Biochemist: The target is a secreted protein from Gammaproteobacteria.

Its sequence is MKKGCLLLLTLGALVGTAHASSDEAWAKGDQAMKTACLKASQLKNPQIASGIMLFDDSVGYSSVVISGRYPQAHMKNQRGRELCLWQRATQKAHVTEADTLLTLKR

The starting minibinder is GEGELSEGLKNYARLMARIAKKISPEPAVKIGAQLFRNFFDPGEVSDEDLEDFLKEAEEEAKDDPKLKKAFAKLYNKMIRIKNQ

The two are predicted to dock like this:
């Protein structure tokens, strides 16, 4: 009884620890993505402006929208948007202008 | 189509050309199909709007046969998404 209860608690702790460690690994990956995306941004005061979009595993990318302000004086501090593409296997962020991601309107 | 949406789809073709330059064209096709679903209302996109996308995409890919093929695949996916 004592040994069986202790082993069960130990197994539960290992499963819980592994699950929490797996959740921590995903959260660390998400944070690394966001940090790298903001660092790669060409906008002033960039902020993450969307949830993370996961693409199919065969593609191996995630994406997030970045919002910030144009640094060029002729843009008069207008807000701009970027798409950040995060390659999960290489841990590299690729950022491009994405002002043109529009909600359709009639 | 409408002027606002036509301009948006021309700019989307330019975005997709930039994405395909940064990553290989084949993943860019799948990414583009999903971005189209997520950032456009496909039910409001006309056939003329998709032709404006294709015209701009062909200009972006005029000297790049791999990108041209990728845009043809993406265009076909966008047609299917629109007609669902």
């Amino acid at each position: 009884m004592k040994k069986g209860c202790l082993l069960l608690l130990t197994l539960g702790a290992l499963v819980g620890t592994a699950h929490a460690s797996s959740d921590e690994a995903w959260a660390k990956g998400d944070q690394a993505m966001k940090t790298a995306c903001l660092k790669a941004s060409q906008l002033k005061n960039p902020q993450i402006a969307s949830g993370i979009m996961l693409f199919d595993d065969s593609v191996g990318y995630s994406s997030v929208v970045i919002s910030g302000r144009y640094p060029q004086a002729h843009m008069k501090n207008q807000r701009g948007r970027e798409l950040c593409l995060w390659q999960r296997a290489t841990q590299k962020a690729h950022v491009t202008e994405a002002d043109t991601l529009l909600t359709l309107k009639r | 189509g409408e002027g606002e949406l036509s301009e948006g789809l021309k700019n989307y073709a330019r975005l997709m050309a930039r994405i395909a330059k940064k990553i290989s064209p084949e993943p860019a096709v799948k990414i583009g199909a999903q971005l189209f679903r997520n950032f456009f209302d496909p039910g409001e996109v006309s056939d003329e709007d998709l032709e404006d996308f294709l015209k701009e995409a062909e200009e972006e890919a005029k000297d790049d046969p791999k990108l041209k093929k990728a845009f043809a695949k993406l265009y076909n996916k966008m047609i299917r998404i629109k007609n669902q």

Structural biologist: Every structure and outcome here comes from prediction, not measurement.

Biochemist: With that design as the template, what do N11R, I31Q and N38M do?

Structural biologist: Computed binding goes down sharply, and no reliable pose emerges. In the template, Asn11 hydrogen-bonds through its backbone to target Thr100, Asn38 grazes target Met53, and Ile31, on helix 2, sits against target Phe55, Val59, Tyr61 and Leu85. Polar glutamine probably suits that greasy patch poorly, though the replacements aren't separated.

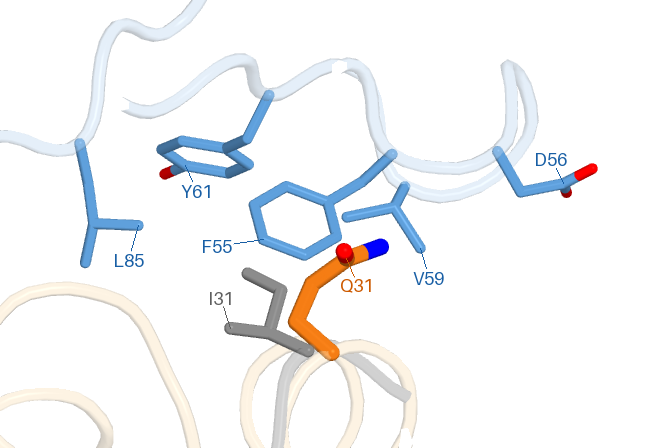
I31Q overlaid on the template's pose, old side chain gray and new orange, with target residues including Phe55, Tyr61 and Leu85 in blue. The close-ups each come from a single predicted structure, whose polar contacts are dashed; the text counts only contacts that most of the models share.

Biochemist: What about I23L, I31K and Q34M?

Structural biologist: Again computed binding falls steeply, without a dependable pose. The template's Ile23 touches target Tyr61, and its Gln34 touches target Phe55. I suspect the charge at position 31, since burying lysine is costly.

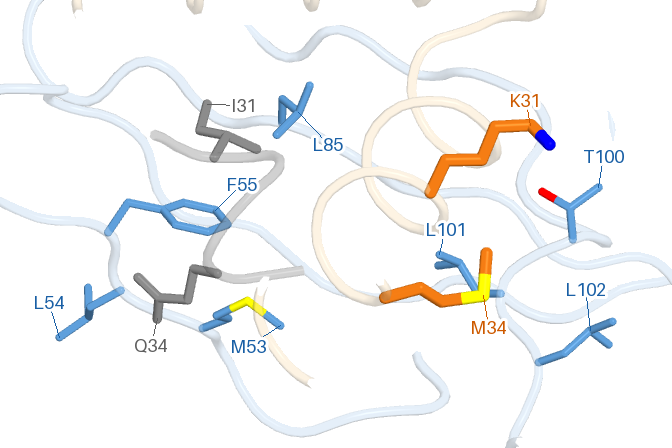
I31K and Q34M overlaid on the template's pose, near target Met53, Phe55 and Leu85.

Biochemist: And L15F, K30V and Q34E?

Structural biologist: Computed binding goes up, making this mutant the template. On helix 1, Leu15 touched only target Leu101, whereas Phe15 also reaches Leu83, Thr96, Glu97 and Ala98. Binder Val30 keeps target Val59 but loses lysine's hydrogen bond to Ser58, and binder Glu34 stays against target Phe55. The ring's broader packing is the likeliest contributor.

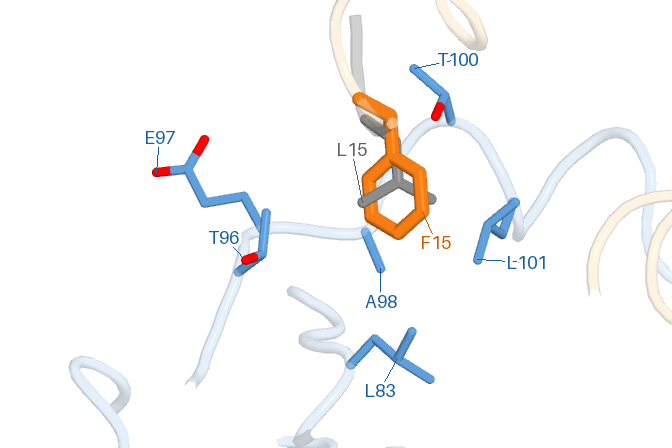
L15F among target Leu83, Thr96, Ala98 and Leu101.

Biochemist: What does E7H do?

Structural biologist: Computed binding holds level, so Glu7 stays. Neither side chain makes lasting contact with the target, although some contacts shift elsewhere.

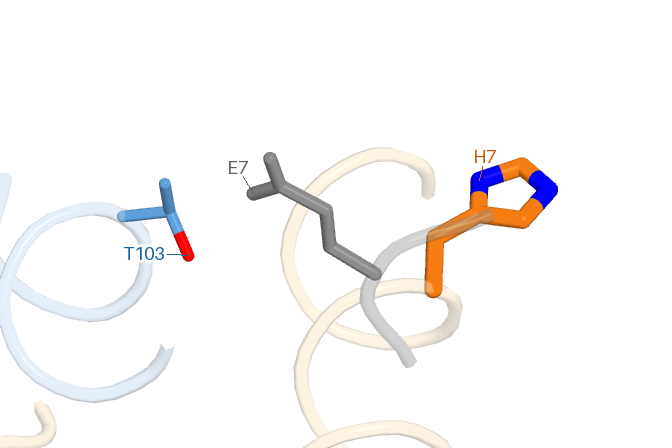
E7H with target Thr103.

Biochemist: How about K22Q, S24P and N38H?

Structural biologist: Up goes computed binding, and all three are carried forward. Like lysine, binder Gln22 hydrogen-bonds to the target's Val95 backbone, but it adds bonds to Thr96 and, through its own backbone, His94. Pro24 brushes target Tyr61 and might stiffen the binder's loop, while His38 keeps asparagine's contact with target Met53. Any of them could contribute.

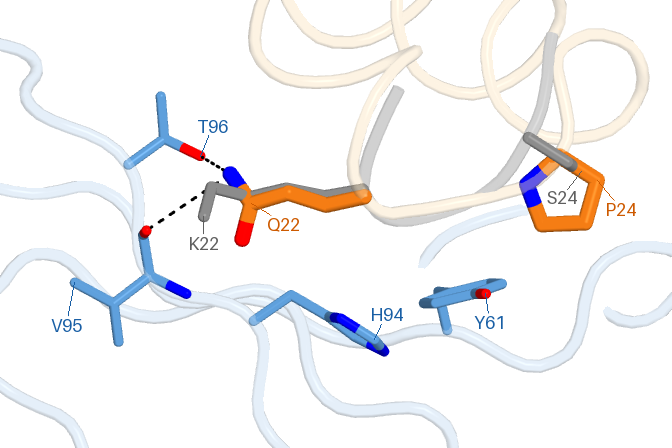
K22Q and S24P beside target Tyr61, His94, Val95 and Thr96.

Biochemist: And R18K alone?

Structural biologist: Computed binding is about the same, and the template keeps Arg18. Lysine still rests on target Thr96 but lacks arginine's hydrogen bond to the Glu97 backbone, suggesting that bond is dispensable.

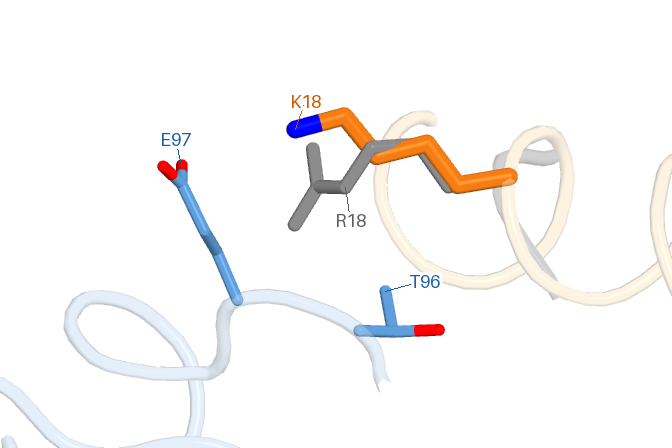
R18K beside target Thr96 and Glu97.

Biochemist: What happens with I31E and F39W?

Structural biologist: Computed binding drops a long way, and the mutant can't be placed reliably. Glutamate brings charge to Ile31's hydrophobic patch, while tryptophan may crowd the spot where binder Phe39 meets target Leu101 and Leu102.

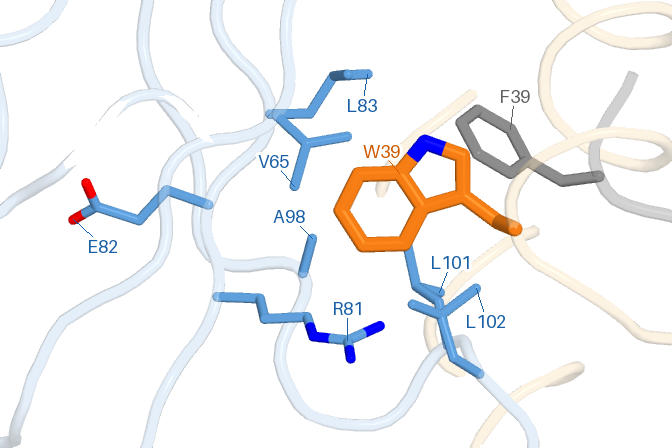
F39W near target Val65, Leu83, Leu101 and Leu102.

Biochemist: And F39Y by itself?

Structural biologist: That raises computed binding, so Tyr39 joins the template. It keeps target Leu101 and Leu102 and adds Lys105, which also gains a hydrogen bond from the binder's His38 backbone. Tyrosine seems to preserve the ring's packing while offering a polar tip to more polar surroundings.

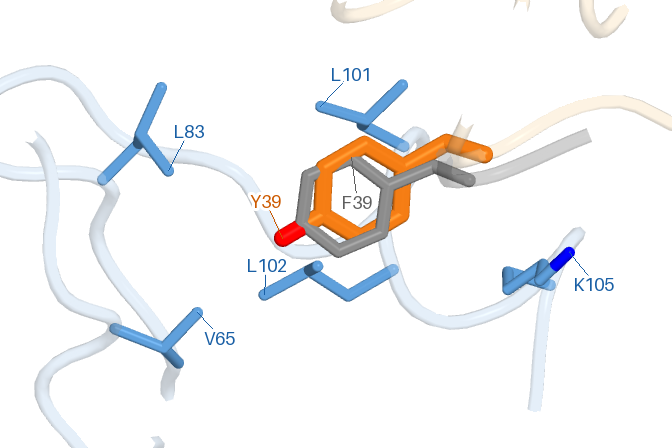
F39Y with target Leu101, Leu102 and Lys105.

Biochemist: What about N11D, P27T and H38N?

Structural biologist: Computed binding goes down. Each position keeps its target partners: Thr100 for 11, Val59 and Tyr61 for 27, Met53 and Lys105 for 38. The contacts don't explain this loss.

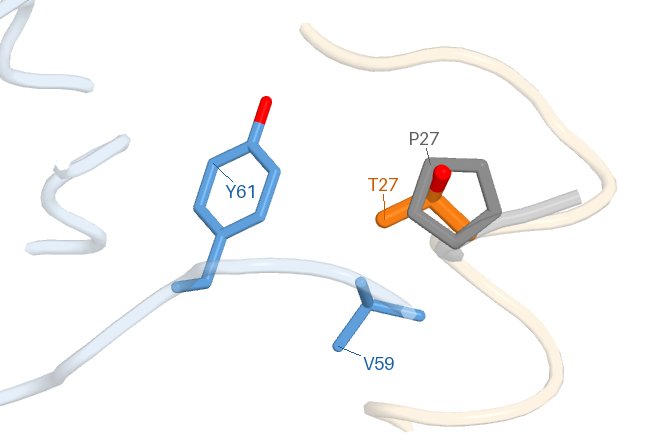
P27T beside target Val59 and Tyr61.

Biochemist: How do Q22V, E34D and Y39Q fare?

Structural biologist: They lower computed binding. Valine can't make Gln22's side-chain hydrogen bond to target Thr96, though Asp34 still touches target Phe55. Binder Gln39 trades packing against target Leu102 and Lys105 for hydrogen bonds to the Leu102 and Thr103 backbone. Binder Phe15, Arg18 and Ile19 also lose their packing on target Thr96, so helix 1 may sit less snugly.

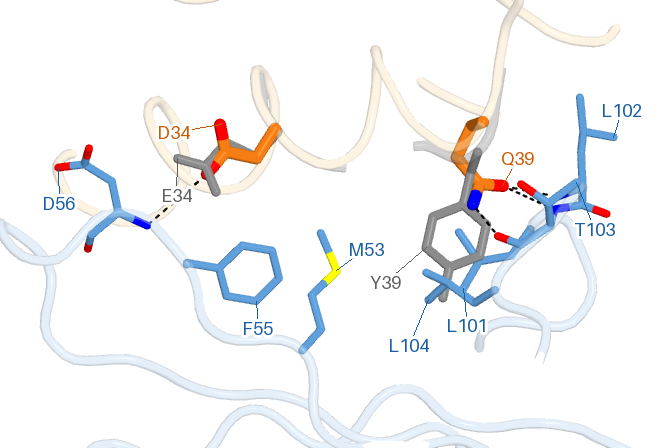
Y39Q and E34D with target Phe55, Asp56, Leu101, Leu102 and Thr103.

Biochemist: And F15I, I23W and L35W?

Structural biologist: Computed binding plunges, leaving no trustworthy pose. The binder loses Phe15's ring, and tryptophan may be too bulky at position 23, against target Tyr61 and His94, or at 35, against target Phe55 and Leu83.

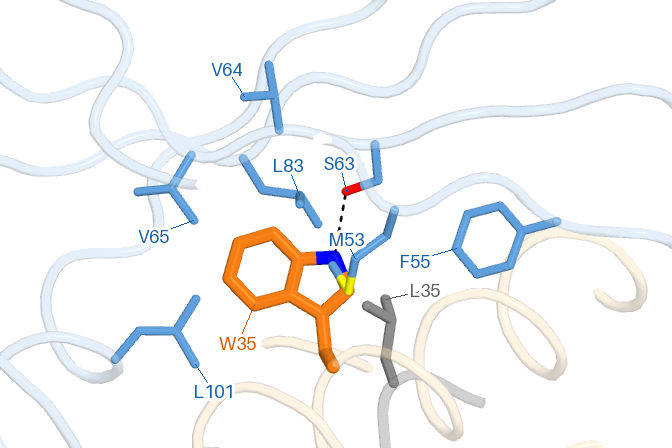
L35W among target Met53, Phe55, Val65 and Leu83.

Biochemist: What about F15Y with R18I?

Structural biologist: There is a large fall in computed binding. Binder Tyr15 keeps target Leu83 and Thr96 but loses Ala98 and Leu101, perhaps because its hydroxyl fits that nonpolar site badly. Ile18 retains none of arginine's steady contacts, and binder Ile19 and Gln22 let go of target Thr96. Either replacement could be responsible.

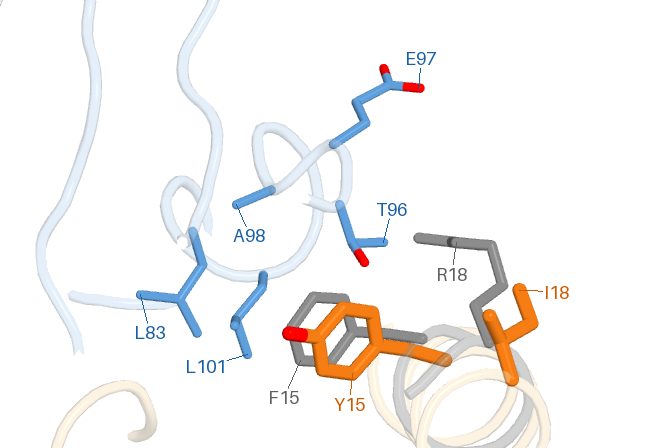
F15Y and R18I near target Leu83, Thr96, Glu97 and Leu101.

Biochemist: And Y12F, F15L and Y39F?

Structural biologist: Computed binding goes far down. Binder Phe12 still touches target Leu101, but Leu15 retains only target Thr96, and Phe39 exchanges target Lys105 for Met53. Binder Ile19 and Gln22 again lose target Thr96. Undoing the favorable Tyr39 plausibly compounds the thinner packing along helix 1.

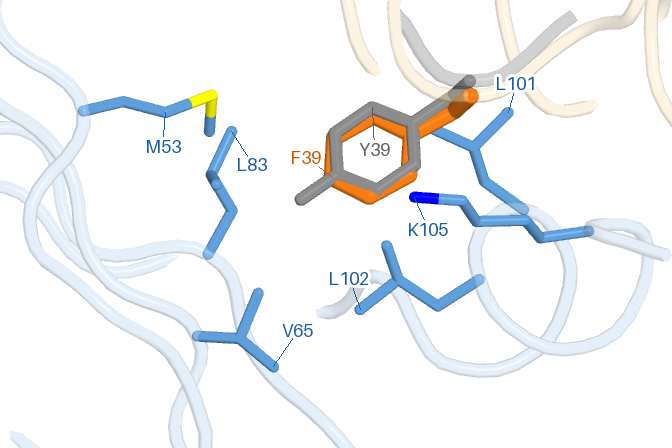
Y39F with target Met53, Leu101, Leu102 and Lys105.

Biochemist: What if F15L comes with P27E?

Structural biologist: Computed binding barely moves, and the template stands. Binder Leu15 holds target Thr96 and Leu101 but loses Leu83 and Ala98. Binder Glu27 keeps proline's contacts and adds a hydrogen bond to target Tyr61. A gain may offset a loss, or leucine may simply be tolerated here.

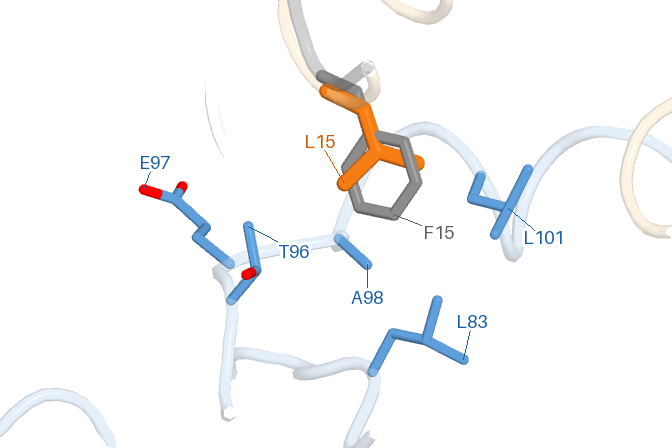
F15L among target Leu83, Thr96, Ala98 and Leu101.

Biochemist: What does M16I do?

Structural biologist: It leaves computed binding essentially unchanged, and isn't kept. Although next to binder Phe15, neither side chain steadily engages the target.

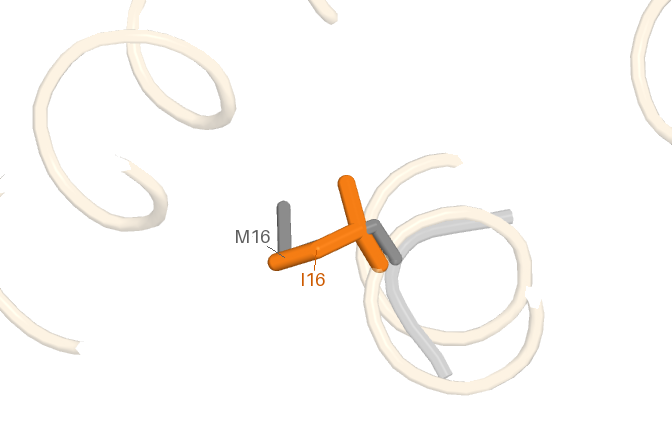
M16I, with no target residue close enough to draw.

Biochemist: How about Q22K, H38N and F40Y?

Structural biologist: Computed binding declines. Binder Lys22 bonds to the target's Val95 backbone but loses the hydrogen bond to Thr96. Asn38 lacks the backbone bond to target Lys105, and Tyr40, in a binder loop, keeps target Leu104 but loses Leu101. These losses may add up.

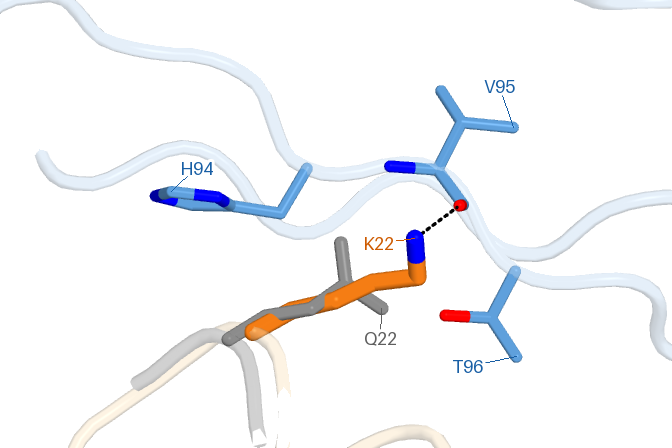
Q22K beside target His94, Val95 and Thr96.

Biochemist: And E4T, P24Y and I31E?

Structural biologist: Computed binding goes down heavily, with no convincing pose. The template's Glu4 and Pro24 only skim target Leu104 and Tyr61, respectively, so suspicion falls mainly on putting a charge where Ile31 meets target Phe55, Tyr61 and Leu85.

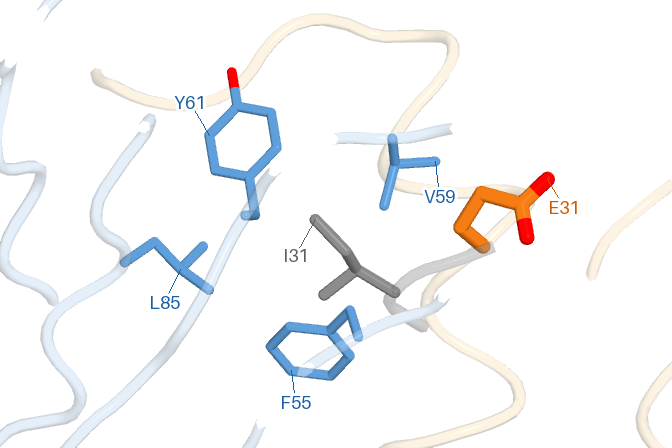
I31E overlaid on the template's pose, among target Phe55, Val59, Tyr61 and Leu85.

Biochemist: What about R18N and P27D?

Structural biologist: Computed binding rises, and this mutant becomes the template. Binder Asp27 stays against target Val59 and Tyr61 and adds a hydrogen bond to the latter. Asn18 gives up the bond to target Glu97 and hardly reaches Thr96. Meanwhile, binder Gln22 and Glu34 gain bonds to the target backbone at Val95 and Asp56, respectively. Glu27 also bonded to target Tyr61 without a net gain, so that bond may be only part of the explanation.

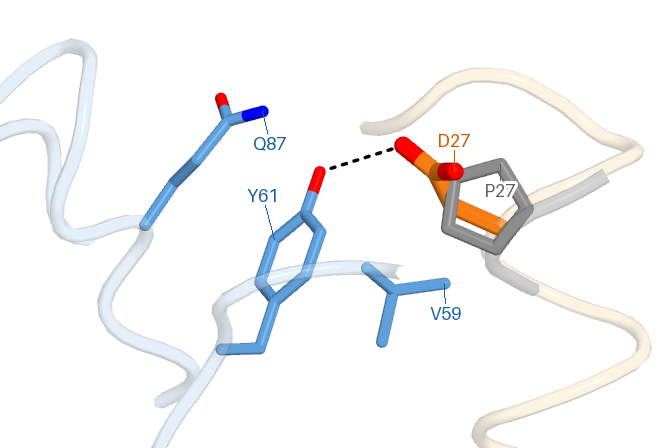
P27D beside target Val59, Tyr61 and Gln87.

Biochemist: Which design comes out best overall?

Structural biologist: That mutant, with computed binding far above the start. It carries L15F, R18N, K22Q, S24P, P27D, K30V, Q34E, N38H and F39Y.

Its sequence is GEGELSEGLKNYARFMANIAKQIPPEDAVVIGAELFRHYFDPGEVSDEDLEDFLKEAEEEAKDDPKLKKAFAKLYNKMIRIKNQ

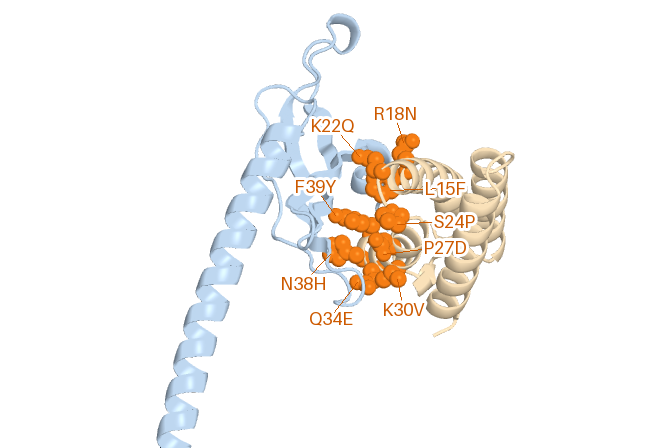
The whole final complex, target pale blue and binder pale orange, with side chains that differ from the start as orange spheres.

Biochemist: So what does this target want from a binder?

Structural biologist: The predictions favor a hydrophobic core, with binder Ile19, Ile31 and Leu35 covering target Phe55, Tyr61, Leu83 and Leu85, and binder Phe15 spanning target Leu83, Thr96, Ala98 and Leu101. They favor tyrosine at 39, against target Leu101 and Leu102, the only gain traced to a single replacement. Around that core they appear to prefer hydrogen-bonding side chains: glutamine at 22 for target Val95 and Thr96, and aspartate at 27 for target Tyr61.

They argue against polar or charged residues at 31, since every such mutant loses its pose, although each has other replacements too. More tentatively, they disfavor tryptophan at 23, 35 or 39, tyrosine at 15, and changes that loosen helix 1 from target Thr96.